# Nanobody substitutions against a Streptomyces carbohydrate-binding protein

The target is a carbohydrate-binding protein from an unclassified Streptomyces; the sequence used may be only one domain of it. The binder is a nanobody, a single antibody domain that reaches its target mainly through three loops, CDR1 to CDR3. Everything below, structures and binding outcomes alike, was computed; nothing was measured at the bench.

Target sequence: MRLYADGPDAAGTLQAELATDVLGTTRGDAATGLLGSGDRFGFRRVQFGAGADRMTVRVAAPGRGVTGALQVRLDSPKGRIVGVLPVQATGGADTWQEQSAKLPHTVTGSHDVYVVAAGGARTAAVDWLTFGR

Starting nanobody: QVQLVESGGGLVQSGDSLRLSCTASGRIFSLYQLGWYRQAPGKRRELVADIDFDGNTYYADSVKGRFTISRDNTKDTVYLQMNSLKPEDTAVYYCNAVNFWEQEEYWGKGTQVTVSS

Backbone model:
Amino acid sequence: MRLYADGPDAAGTLQAELATDVLGTTRGDAATGLLGSGDRFGFRRVQFGAGADRMTVRVAAPGRGVTGALQVRLDSPKGRIVGVLPVQATGGADTWQEQSAKLPHTVTGSHDVYVVAAGGARTAAVDWLTFGR
Amino acid sequence: QVQLVESGGGLVQSGDSLRLSCTASGRIFSLYQLGWYRQAPGKRRELVADIDFDGNTYYADSVKGRFTISRDNTKDTVYLQMNSLKPEDTAVYYCNAVNFWEQEEYWGKGTQVTVSS
């Protein structure tokens, strides 16, 4: 039961355009702009419940090979890292793919969630992410 | 394959200090997020502290201000300095290493820390 200001279910679709903390990127109608190193977006009080051990992110990434990484951090933008998606190029800034990574330790409970770009000047644009098992 | 070997555990009195070490046999330790977990009898394994590959540290609330995690990548070693130990710190302490890029995770076999009142 949600009594007050609980955020979205981690197993639902966390739409990037509905993020509550955004730094260094633009929000379009349905997605972020291209995130570079240090850029981020976040959601408050994401409900993981009994747990998640993987994540899926819908990304668009121009360039070649690995374009950078999206770090998932809890409770602050420099908080505990629980997952990293090394982003594979998708063939263009408007070419979307779902890419997944494992969370080595199951994440449970309620957390603020930050997606932080690292390792590239143009890592990816993000449409949404979801957590699962 | 990486093997993690913990050392430094033992029996101490409340208020004492211990330093745990965990040394990896293996490749590049600097790419790993390193952590210490503990498990008391009848309880779930819980995170104590970790230090990521960017140097950011995290501590469980129960140990903040008393414990310090650090790493020496030239020696492939992670340390846990435990000060002001309390009986509730009694547990088996496990070293953990995660390479998020290769999706690899390793655990040590654990070292016992017992704090008597």

Residues are numbered sequentially along each chain as shown.

## The site and the starting interface

The target's site combines a nonpolar stretch (I81, V82, G83, V84, with P86 and P104 nearby) with basic residues (R73, K78, R80, K102) and H105. In the starting model, the binder's F100 in CDR3 lay across I81 to V84 and P104, while V98 touched P104 and W101 touched A69 and P86. In CDR2, D50 formed a salt bridge with the target's R80, and D52 and D54 did so with R73. Each trial below altered the incumbent, meaning the best design so far.

## Trial 1: D52K and E105S

D52, in CDR2, held a salt bridge with the target's R73. E105, in CDR3, hydrogen-bonded to H105. The substitutions put a lysine at 52 and a small serine at 105. Binding of the target after D52K and E105S was predicted to deteriorate sharply, and the starting design stayed the incumbent. The model no longer gave a trustworthy arrangement, so no new contacts could be read. A likely contributor is charge: lysine would repel R73 where aspartate attracted it. The share due to E105S is unknown.

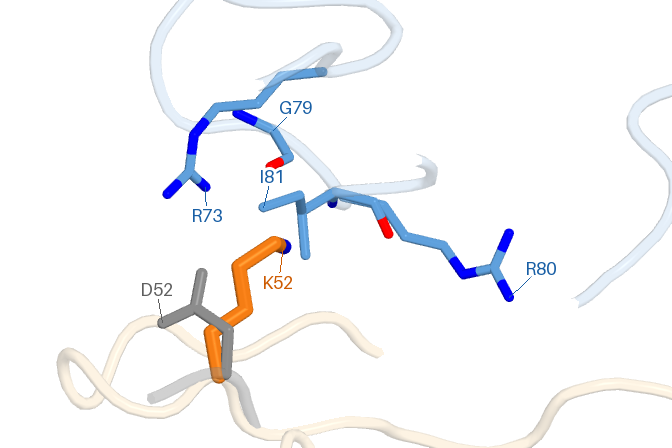
D52K at the target's R73, G79, R80 and I81, with the variant laid onto the earlier design's pose. Here and below, any dashes link polar atoms that lie close in one sampled model; the text follows the consensus of the predictions, so the two can differ.

## Trial 2: Y58M and V98L

Y58, in CDR2, rested against the target's R80, and V98, in CDR3, against P104. Methionine replaced the first and leucine the second. The computed binding outlook for Y58M with V98L was strongly negative, so the incumbent was kept. The complex again lacked a dependable pose. Methionine is flexible and has no aromatic ring to set against R80, which may have mattered, but the pair cannot be separated.

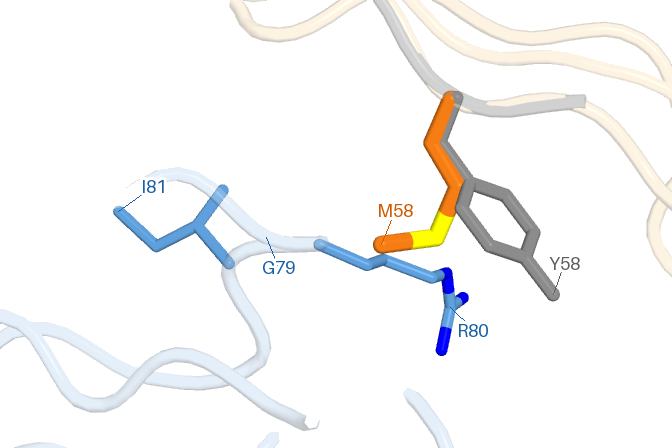
Y58M near the target's G79, R80 and I81, with the variant laid onto the earlier design's pose.

## Trial 3: Y58F and F100W

This trial changed Y58, the neighbor of R80, to phenylalanine, which lacks only the hydroxyl. It also changed F100, which covered I81, V82, G83, V84 and P104, to the larger tryptophan. Binding to the target under Y58F and F100W was predicted to be severely impaired, and the incumbent did not change. No reliable placement emerged. Tryptophan's extra bulk may not suit the surface F100 occupied, though losing the tyrosine hydroxyl could also have contributed.

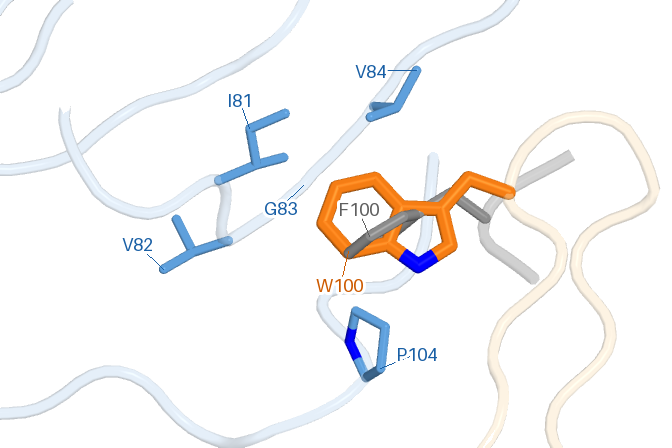
F100W against the target's I81, V82, G83, V84 and P104.

## Trial 4: E105L

E105, near the end of CDR3, hydrogen-bonded to the target's H105. Here leucine replaced it, with no other substitution. Binding of the target after E105L was predicted to improve, and the variant became the incumbent. L105 now lay against both P104 and H105, while W101 lost its contact with A69. The probable reason is that a nonpolar side chain suits P104 better than a charged one does.

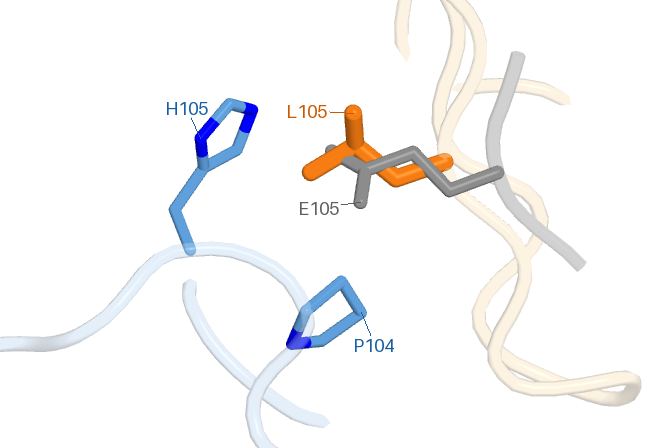
E105L beside the target's P104 and H105.

## Trial 5: F100T

With L105 in place, F100 still covered I81 to V84 and P104. Threonine, smaller and without a ring, took its position. The predicted binding outlook for F100T was strongly negative, and the incumbent stood. The model lost its confident pose. Threonine probably offers too little nonpolar surface to replace phenylalanine over this stretch.

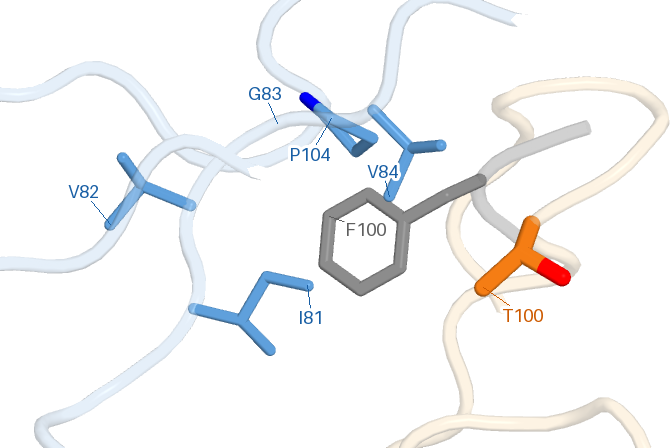
F100T over the target's I81, V82, G83, V84 and P104, with the variant laid onto the earlier design's pose.

## Trial 6: Q103W

Q103, in CDR3, touched the target's A101 and K102, and its side chain hydrogen-bonded to the backbone of K102. Tryptophan was substituted. Binding to the target under Q103W was predicted to be severely impaired, leaving the incumbent in place. W103 still touched A101 and K102, but the hydrogen bond was gone. That loss may be part of the cause, although it hardly seems enough to explain so large a drop.

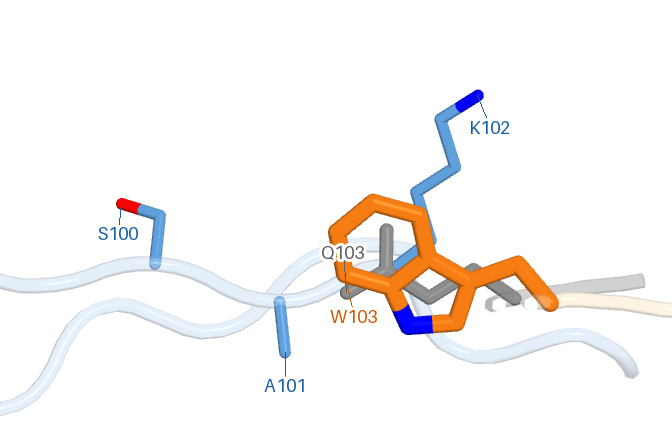
Q103W at the target's S100, A101 and K102.

## Trial 7: N56P

N56, in CDR2, made only slight contact with the target's R73 and K78. Proline replaced it. Binding of the target after N56P was predicted to deteriorate, and the incumbent was retained. P56 kept the same light contacts, and W101 even gained one with A69. The contacts therefore do not explain the result; proline's rigidity may have disturbed the loop.

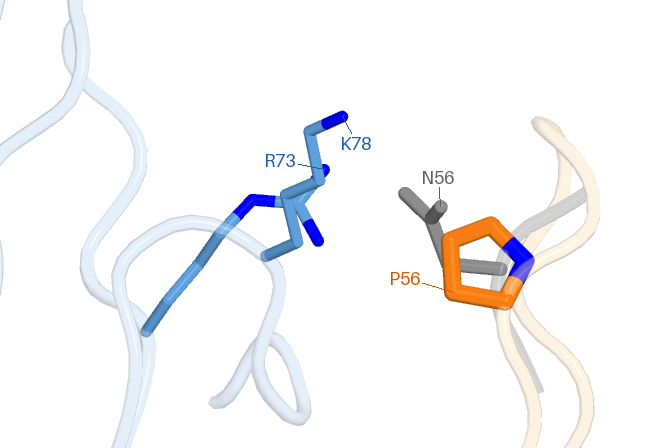
N56P near the target's R73 and K78.

## Trial 8: D50E and V98L

D50, in CDR2, paired with the target's R80 through a salt bridge, and V98 sat against P104. Glutamate kept the charge at 50 on a longer side chain, and leucine enlarged 98. The computed binding outlook for D50E with V98L was negative, so the incumbent carried on. E50 kept its salt bridge and L98 its contact with P104. Nothing in the contacts accounts for the decline, though the added length at both positions may fit less well.

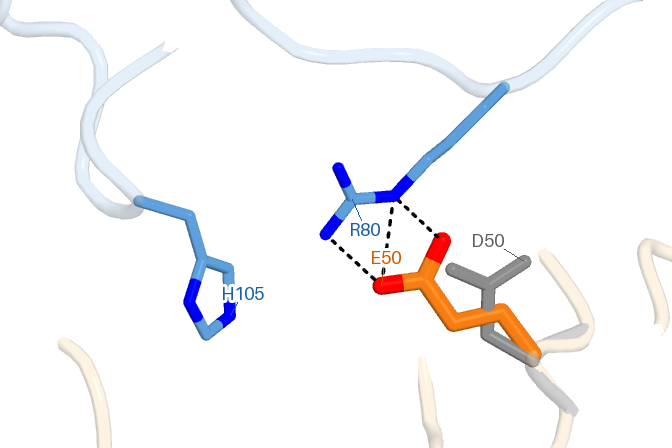
D50E by the target's R80 and H105.

## Trial 9: Q33L and E102K

The side chain of Q33, in CDR1, hydrogen-bonded to the backbone of the target's I81. E102, in CDR3, had no steady contact with the target. Leucine went in at 33 and lysine at 102. Binding to the target under Q33L and E102K was predicted to be greatly improved, and the double variant became the incumbent, now carrying L33, K102 and L105. L33 packed against I81, while the binder's K102 still had no steady contact. Matching a nonpolar side chain to isoleucine is a plausible reason, but neither substitution was tested alone.

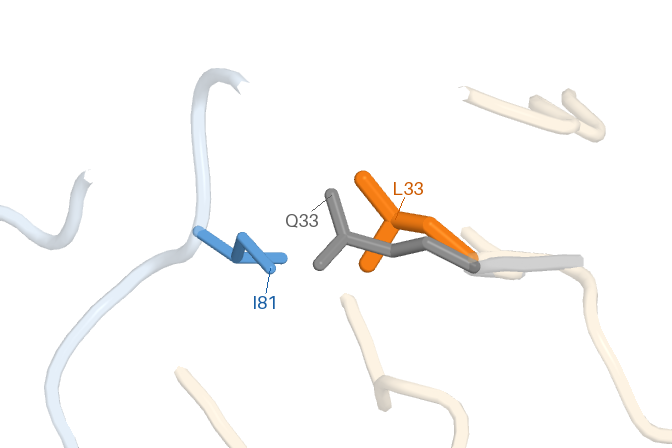
Q33L at the target's I81.

## Trial 10: D52S and D54P

In the new incumbent, D52 and D54 both formed salt bridges with the target's R73, and D52 also touched I81. Serine replaced the first and proline the second. Binding of the target after D52S and D54P was predicted to deteriorate sharply, and the incumbent was unchanged. No credible pose remained. Both substitutions removed a negative charge facing R73, which probably weakened the attraction there.

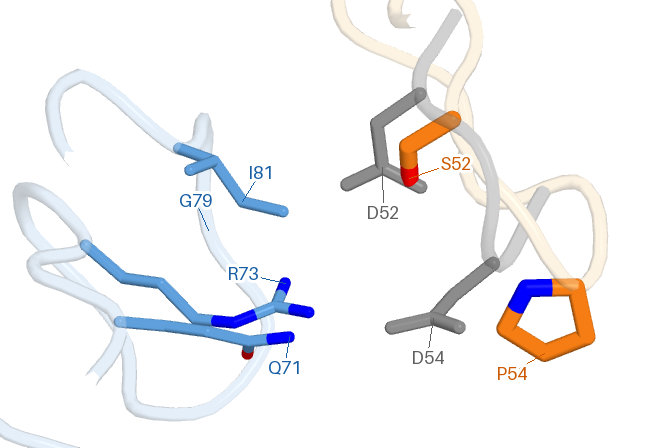
D52S and D54P near the target's Q71, R73, G79 and I81.

## Trial 11: V98I

V98 rested on the target's P104. Isoleucine, slightly larger but equally nonpolar, was tried alone. The predicted binding outlook for V98I was negative, and the incumbent held. I98 touched P104 and also H105, but D52 lost its contact with I81. The extra bulk may have shifted neighboring residues slightly, at a cost the new contact did not repay.

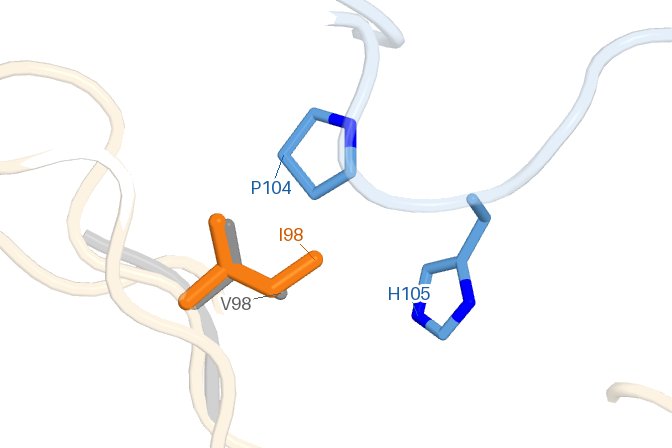
V98I beside the target's P104 and H105.

## Trial 12: F53S

F53, in CDR2, packed against the target's I81. Serine, small and polar, replaced it. Binding to the target under F53S was predicted to be impaired, so the incumbent stayed. S53 made no steady contact. D52 also lost I81, Q103 lost K102, and W101 exchanged V84 for V66 and A69. The likeliest reason is the loss of nonpolar surface over I81.

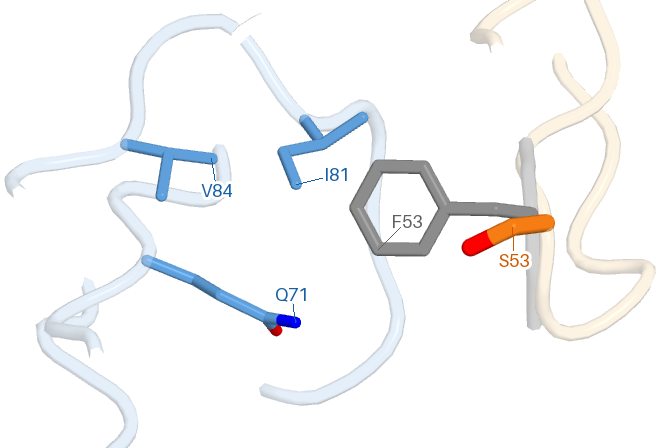
F53S near the target's Q71, I81 and V84.

## Trial 13: L33Y and Y58F

L33 packed on the target's I81, and Y58 on R80. Tyrosine went in at 33, and phenylalanine at 58. Binding of the target after L33Y and Y58F was predicted to deteriorate sharply, with the incumbent kept. The arrangement could not be modeled with confidence. Tyrosine may be too bulky for the place leucine filled, but Y58F could share the blame.

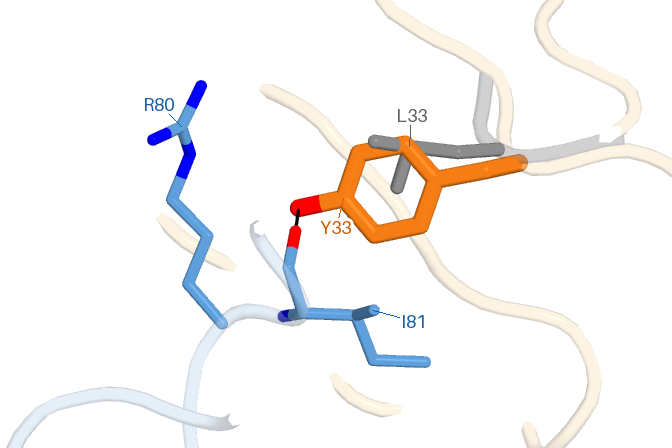
L33Y by the target's R80 and I81.

## Trial 14: D52Y and D54Y

The two aspartates paired with the target's R73, with D52 also against I81, were both changed to tyrosine. The computed binding outlook for D52Y with D54Y was strongly negative, and the incumbent remained. Once more the pose was unreliable. Tyrosine is aromatic but uncharged, so it cannot restore the salt bridges to R73, a likely reason for the fall.

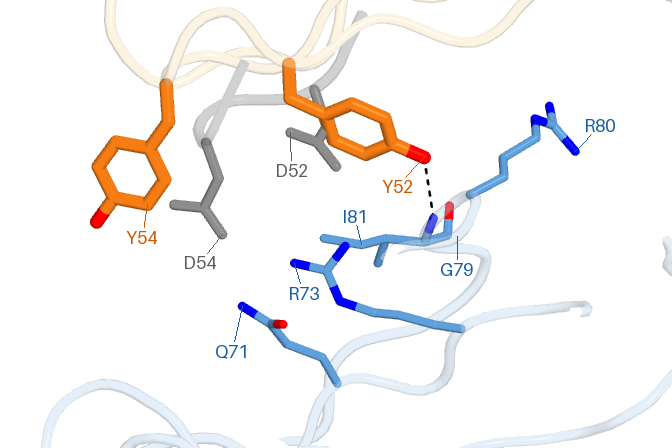
D52Y and D54Y around the target's Q71, R73, G79, R80 and I81.

## Trial 15: D54P

This trial changed D54 alone, replacing the partner of the target's R73 with proline. Binding to the target under D54P was predicted to be impaired, and the incumbent was not replaced. P54 had no steady contact, D52 and F53 both lost I81, and W101 gained A69. The missing salt bridge probably matters. The decline was smaller than when D52S accompanied D54P.

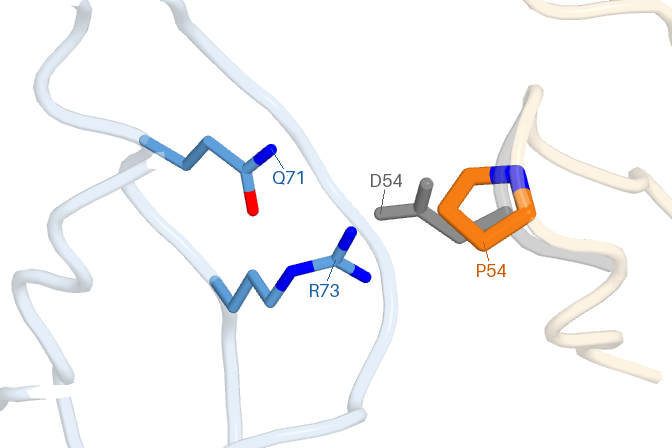
D54P at the target's Q71 and R73.

## Trial 16: F53R and Y58R

F53 packed on the target's I81 and Y58 on R80. Arginine replaced both. Binding of the target after F53R and Y58R was predicted to deteriorate sharply, so the incumbent stood. No dependable pose was found. Adding positive charge near R73 and R80 probably brought repulsion, though the two substitutions cannot be told apart.

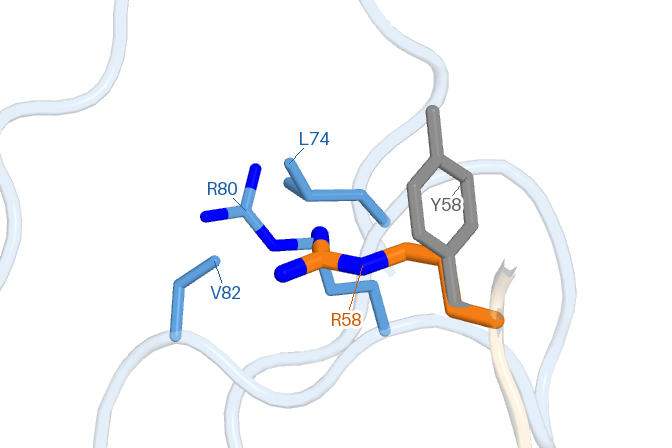
Y58R near the target's L74, R80 and V82, with the variant laid onto the earlier design's pose.

## The final design

The overall best was the variant from trial 9, which differs from the starting nanobody by Q33L, E102K and E105L. Its binding was predicted to be far better than the starting design's, with moderate confidence in the modeled interface.

Final nanobody: QVQLVESGGGLVQSGDSLRLSCTASGRIFSLYLLGWYRQAPGKRRELVADIDFDGNTYYADSVKGRFTISRDNTKDTVYLQMNSLKPEDTAVYYCNAVNFWKQELYWGKGTQVTVSS

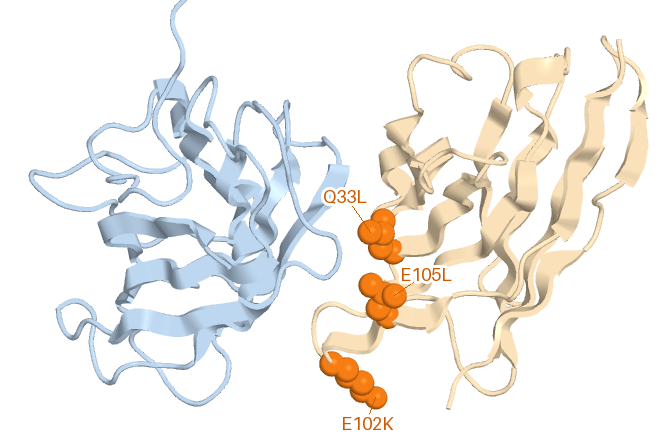
The whole final complex, with the target in pale blue, the binder in pale orange and the side chains that differ from the start as orange spheres.

## What this target wants from a binder

The predictions favor a nonpolar center with acidic residues beside it. F100 carries the center, over I81 to V84 and P104: threonine alone fared far worse, as did tryptophan alongside Y58F. F53 adds nonpolar cover on I81, and serine there was unfavorable. Leucine at 105 suits P104 and H105. Leucine at 33 suits I81, though its benefit was never separated from that of E102K. At 98, valine is favored over the slightly larger isoleucine, and leucine appeared only in pairs that did poorly.

Around the basic residues, the predictions favor negative charge: D50 toward R80, and D52 and D54 toward R73. Only D54 was tested alone, so the case for the other two is less certain. Y58 is best left as tyrosine against R80, since methionine, phenylalanine and arginine all appeared in failing pairs, never singly. Q103 is worth keeping for its polar reach to the target's K102, and N56 is preferable to proline.

What to avoid, on these predictions, is positive charge facing R73 and R80, small polar residues over I81 to V84, and added bulk where the fit already seems close.